User: The target is 2,3,4,5-tetrahydropyridine-2,6-dicarboxylate N-succinyltransferase from unclassified Acidobacteriota.

Target sequence: MHLSAGSQIGGVLEPVGALPVIVEDDVLIGGNCGLYEGTVLKQRAMIGAGTILTGSTPLYDLVRGEVYRMEGDAPLVIPSDVVVVPGSRAIAAGQGKQWDISIYTPVIKYRDSKTGLSIRLEELLR

Starting nanobody, numbered sequentially along the chain: QVQLQESGGGSVQAGGSLKLSCAASGRPLSLLTVGWFRQAPGQDREFVATIATNGWTHYADSVKGRFTISRDNAKNTGYLQMNSLKPEDTAVYYCAAVRPGGTISVRADLYWGQGTQVTVSS

Model: Every structure and outcome here comes from a model's prediction of the interface, not from a laboratory measurement.

User: What does mutating the nanobody's isoleucine 104 to phenylalanine do?

Model: Ile104, in CDR3, lies against the target's Ile22 and forms backbone hydrogen bonds with its Val21 and Val23. The design ranks about the same, so the baseline stays. Phe104 loses the Ile22 contact but keeps the bonds, which may matter more, and the binder's Ser105 now meets Val23.

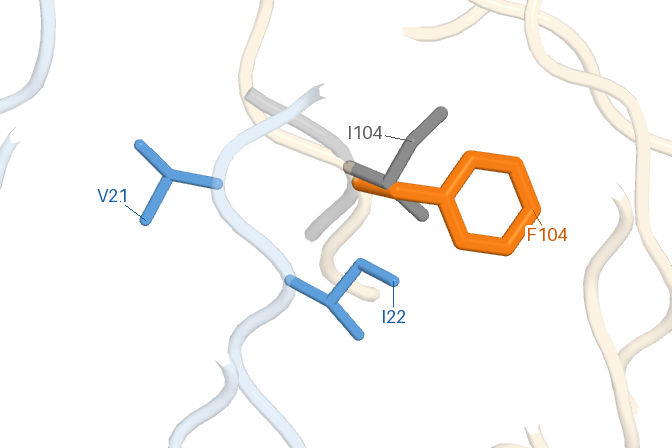
Isoleucine 104 to phenylalanine near target Val21 and Ile22, with the old side chain gray, the new one orange and target residues blue. Here and below, any dashes link polar atoms that lie close in one sampled model; the text counts only contacts that most of the models share.

User: What about threonine 50 to valine with proline 100 to alanine?

Model: Thr50 in CDR2 rests on the target's Ile22, and Pro100 in CDR3 on its Val16. Computed binding goes up, and both mutations enter the baseline. Val50 keeps the Ile22 contact, while Ala100 only grazes target Pro15 and Gly17 through Pro20. Replacing a hydroxyl with a methyl plausibly suits the nonpolar Ile22, but either mutation could be responsible.

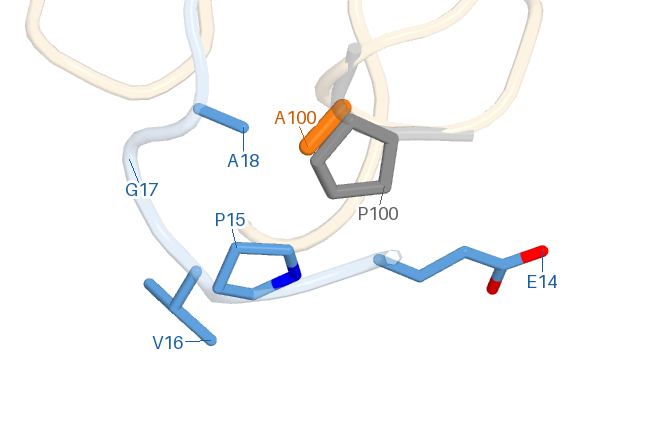
Proline 100 to alanine beside target Glu14 through Ala18.

User: And tryptophan 56 to tyrosine?

Model: This CDR2 tryptophan covers the target's Ile22, Val40, Ala74 and Pro75. The mutation is predicted to strengthen binding and is carried forward. Tyr56 keeps only Ala74 and Pro75, while the binder's His58 gains contact with target Lys42. The smaller ring may let its neighbors settle more closely.

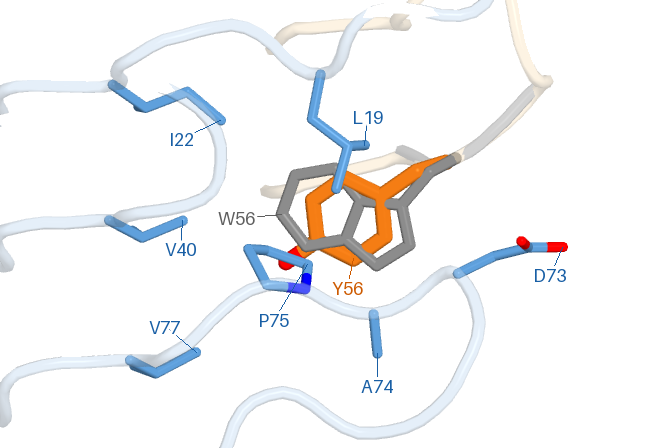
Tryptophan 56 to tyrosine among target Ile22, Val40, Ala74 and Pro75.

User: Suppose we change tyrosine 56 to threonine and tyrosine 59 to glutamate.

Model: Tyr56 sits against the target's Ala74 and Pro75, and Tyr59, also in CDR2, just brushes its Glu24. This design ranks worse. Thr56 trades its nonpolar contacts for a hydrogen bond to the target's Asp73 backbone, and Glu59 skims Glu24 and Lys42. Losing the ring could be costly, as could placing an acid near Glu24.

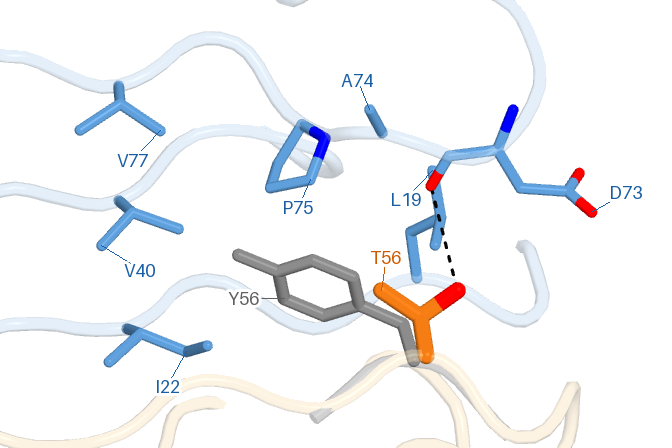
Tyrosine 56 to threonine near target Asp73, Ala74 and Pro75.

User: How about tyrosine 56 to phenylalanine with isoleucine 104 to phenylalanine?

Model: In the baseline, Tyr56 contacts target Ala74 and Pro75, and Ile104 holds Val21 and Val23 through its backbone. Computed binding is essentially unchanged, so neither is adopted. Phe56 keeps its partners and adds Val40, and Phe104 retains the bonds. The tyrosine hydroxyl seems dispensable.

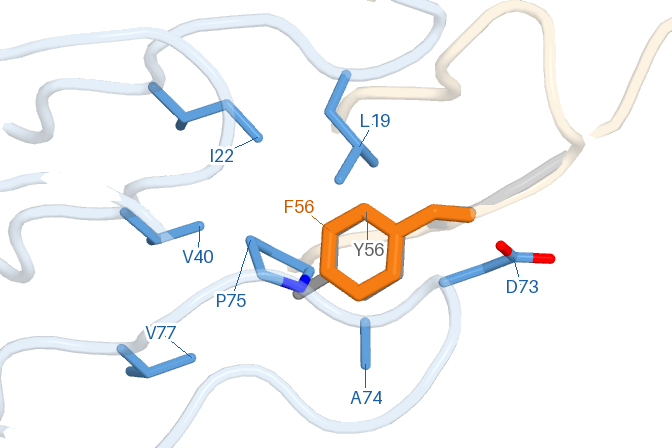
Tyrosine 56 to phenylalanine near target Val40, Ala74 and Pro75.

User: What happens with arginine 99 to proline, threonine 103 to serine and isoleucine 104 to glutamine?

Model: All are in CDR3. Arg99 has no consistent partner, Thr103 leans on the target's Ile9 and Val21, and Ile104 makes its backbone bonds. The design ranks far worse, and the model cannot place it reliably. Proline may distort the loop, or the more polar side chains may destabilize its fit; the effects cannot be separated.

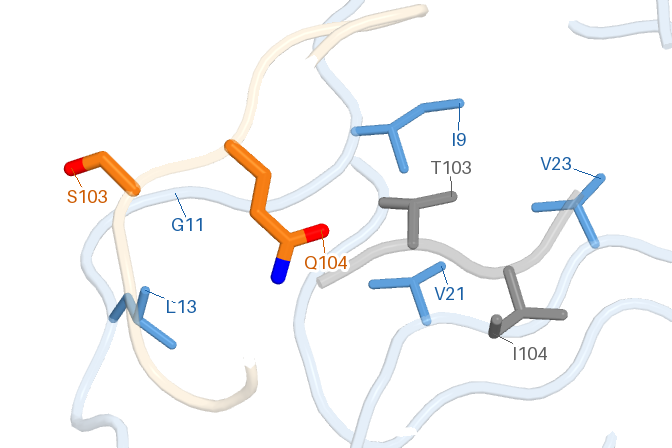
Isoleucine 104 to glutamine and threonine 103 to serine, overlaid on the baseline pose near target Ile9, Val21 and Val23.

User: And alanine 100 to glutamate, glycine 101 to lysine and isoleucine 104 to tryptophan?

Model: Ala100 lightly touches target Ala18, Leu19 and Pro20, Gly101 skirts Leu19, Pro20 and Glu37, and Ile104 bonds to Val21 and Val23. Computed binding drops sharply. Glu100 stays peripheral, Lys101 finds no stable partner, and Trp104 keeps the bonds and reaches Ile22. The binder's Asn54 picks up target Leu19, but its Ala52 leaves Pro20, its His58 leaves Ile22, and its Gly102 loses a backbone bond to Val21. The added bulk may push the loop out of position, though no single mutation can be blamed.

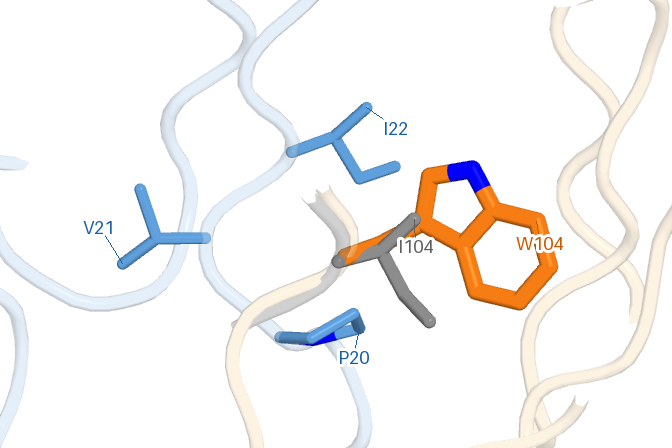
Isoleucine 104 to tryptophan beside target Pro20, Val21 and Ile22.

User: What about isoleucine 104 to leucine alone?

Model: Ile104 pairs with the backbone of target Val21 and Val23. The ranking hardly moves, and isoleucine stays. Leu104 makes the same bonds, suggesting that the exact shape of this hydrophobic side chain matters little.

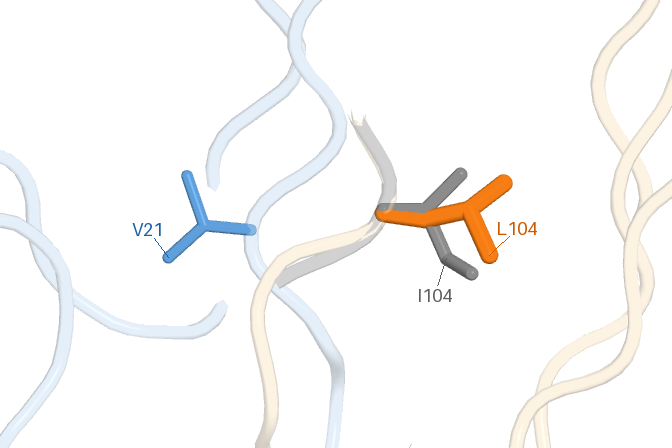
Isoleucine 104 to leucine next to target Val21.

User: And isoleucine 104 to glycine?

Model: The same bonds to target Val21 and Val23 are involved. This mutation is predicted to weaken binding greatly, leaving no trustworthy binding arrangement. Glycine can form backbone bonds too, so the side chain probably helps hold this stretch in the extended shape that pairing requires.

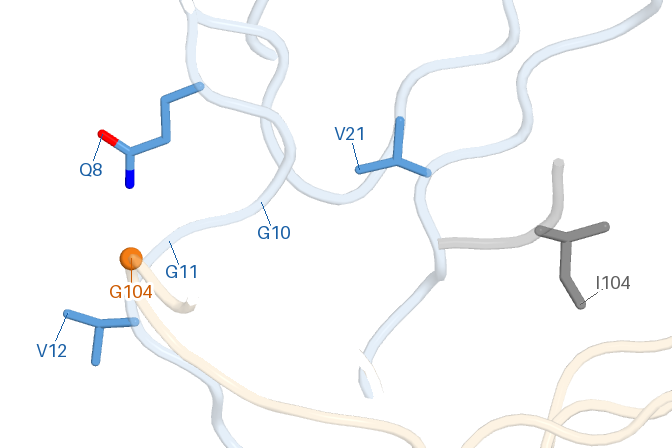
Isoleucine 104 to glycine, overlaid on the baseline pose near target Gly10, Gly11 and Val21.

User: How does threonine 103 to isoleucine fare?

Model: Thr103 contacts the target's Ile9 and Val21. Predicted binding stays level, so the baseline stands. Ile103 keeps Ile9 but not Val21. The hydroxyl appears unnecessary, and the extra hydrophobic bulk brings no evident benefit.

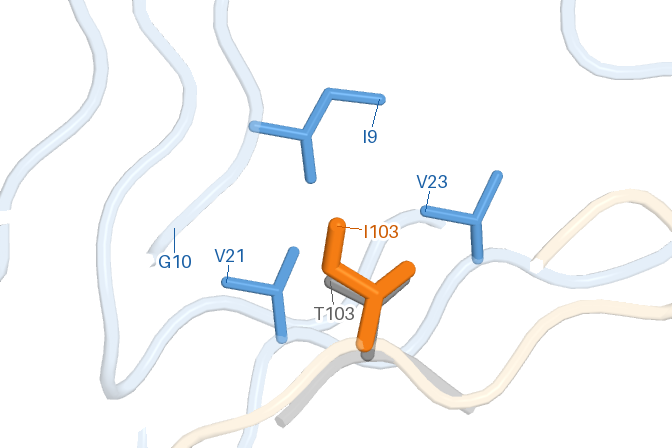
Threonine 103 to isoleucine near target Ile9, Val21 and Val23.

User: What does glycine 102 to serine do?

Model: Gly102, in CDR3, forms a backbone hydrogen bond with the target's Val21. The design ranks much worse. Ser102 loses that bond and only grazes Pro20 and Val21, while the binder's Ala52 and His58 lose target Pro20 and Lys42, respectively. The loop may need a backbone conformation or close approach that glycine allows best.

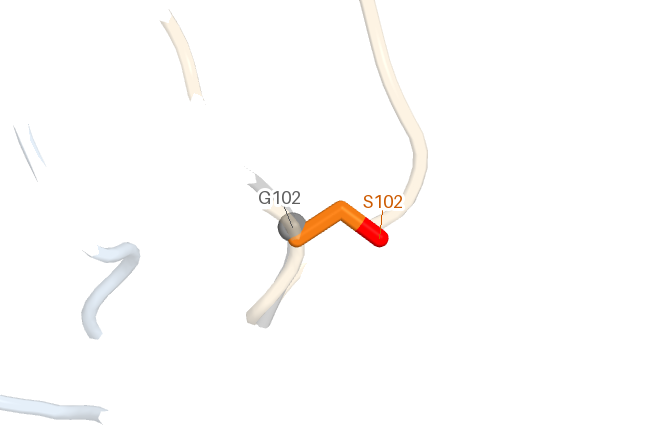
Glycine 102 to serine, with no target residue drawn.

User: And glycine 102 to glutamate with threonine 103 to alanine?

Model: Gly102 bonds to target Val21, and Thr103 touches Ile9 and Val21. Computed binding goes down. Ala103 keeps both contacts, but Glu102 loses the bond, the likely cost, and merely brushes Gly10, Gly11 and Val21. The binder's Tyr56 and Ile104 gain target Ile22, while its Thr33 loses Pro20 and its His58 loses Lys42. The contacts do not clearly explain why this pair suffers less than serine alone.

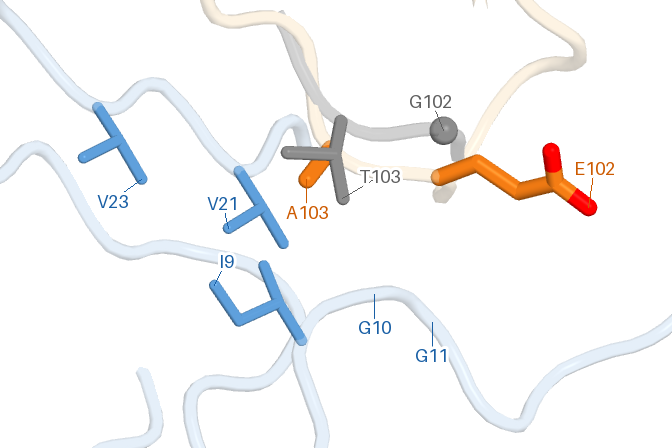
Threonine 103 to alanine and glycine 102 to glutamate near target Ile9, Gly10, Gly11 and Val21.

User: What about valine 50 to methionine, glycine 101 to leucine and arginine 107 to phenylalanine?

Model: Val50 rests on target Ile22, and Gly101 skirts Leu19, Pro20 and Glu37. Arg107, in CDR3, lies against the target's Met1 and hydrogen bonds to its backbone. Predicted binding falls steeply, and the model finds no dependable placement. Crowding at 50 or 101 is plausible, and phenylalanine's side chain cannot make the Met1 bond, but the cause is unresolved.

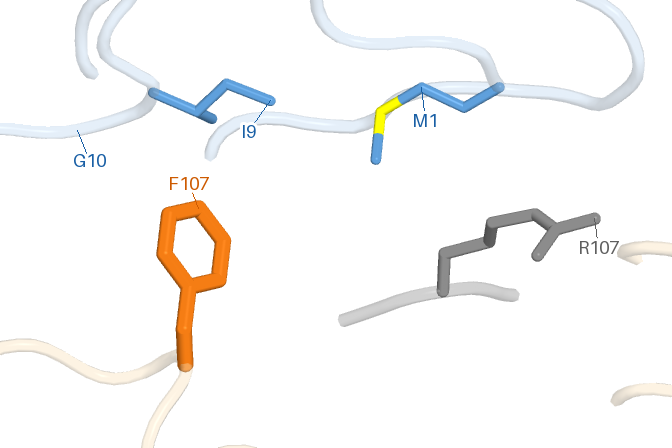
Arginine 107 to phenylalanine, overlaid on the baseline pose near target Met1, Ile9 and Gly10.

User: And glycine 102 to proline with serine 105 to glycine?

Model: Gly102 bonds to the target's Val21, and Ser105, further along CDR3, touches its Met1. The design ranks far worse, with its position on the target uncertain. Proline restricts the backbone and lacks an amide hydrogen, which could disrupt pairing, while Gly105 may loosen the loop.

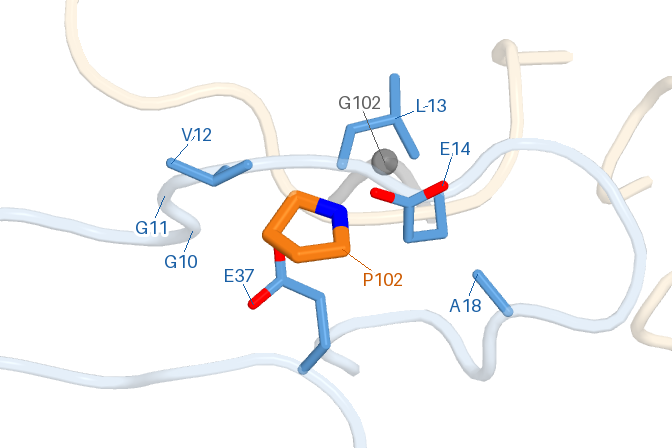
Glycine 102 to proline, overlaid on the baseline pose near target Gly10 through Glu14.

User: How about threonine 103 to valine, isoleucine 104 to phenylalanine and arginine 107 to asparagine?

Model: Thr103 contacts target Ile9 and Val21, Ile104 bonds to Val21 and Val23, and Arg107 both touches and bonds to Met1. Together the mutations are predicted to strengthen binding, and all join the baseline. Val103 keeps Ile9, Phe104 keeps its bonds, and Asn107 retains just the bond to Met1. The binder's Tyr56 gains target Ile22, and its Ser105 adds a hydrogen bond to the Val23 backbone. That extra bond may help, but no mutation can take sole credit, and Phe104 made little difference earlier.

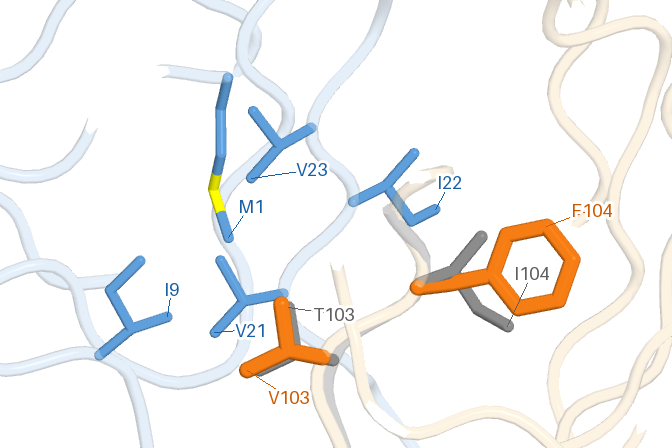
Isoleucine 104 to phenylalanine and threonine 103 to valine near target Met1, Ile9 and Val21 through Val23.

User: Which design is best overall?

Model: That last one, which ranks far better than the start and has a confidently predicted interface. It carries Val50, Tyr56, Ala100, Val103, Phe104 and Asn107.

Final sequence: QVQLQESGGGSVQAGGSLKLSCAASGRPLSLLTVGWFRQAPGQDREFVAVIATNGYTHYADSVKGRFTISRDNAKNTGYLQMNSLKPEDTAVYYCAAVRAGGVFSVNADLYWGQGTQVTVSS

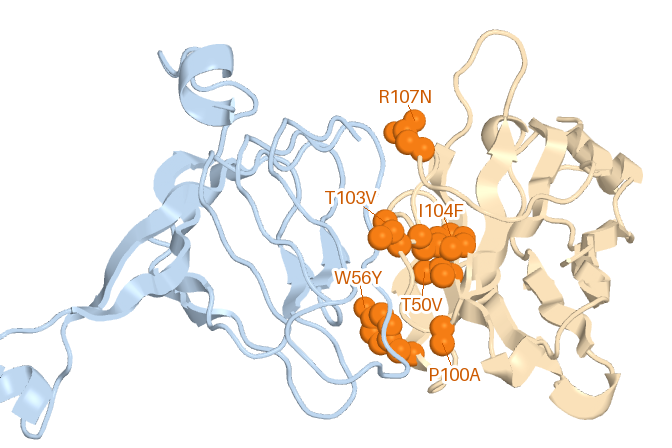
The final complex, with the target pale blue, the binder pale orange and side chains that differ from the start as orange spheres.

User: What does this target want from a binder?

Model: The predictions favor a CDR3 that pairs its backbone with the target's Val21 and Val23. That means glycine at binder position 102 and a substantial hydrophobic residue at 104, such as isoleucine, leucine or phenylalanine. Threonine, valine or isoleucine at 103 meets target Ile9, Ser105 can bond to Val23, and a hydrogen bond donor at 107 reaches the Met1 backbone.

In CDR2, they favor valine at 50 against target Ile22, adopted together with Ala100, and tyrosine or phenylalanine at 56 over Ala74 and Pro75. The binder's His58 bonds to target Glu24, its Asp61 forms a salt bridge with Lys42, its Thr33 and Ala52 flank Pro20, and its Phe47 lies against Glu24, though none of these is varied here.

The predictions argue against replacing Gly102 or putting glycine at 104. Bulky residues at 101, new prolines in CDR3 and threonine at 56 also look unfavorable, but they appear only alongside other mutations.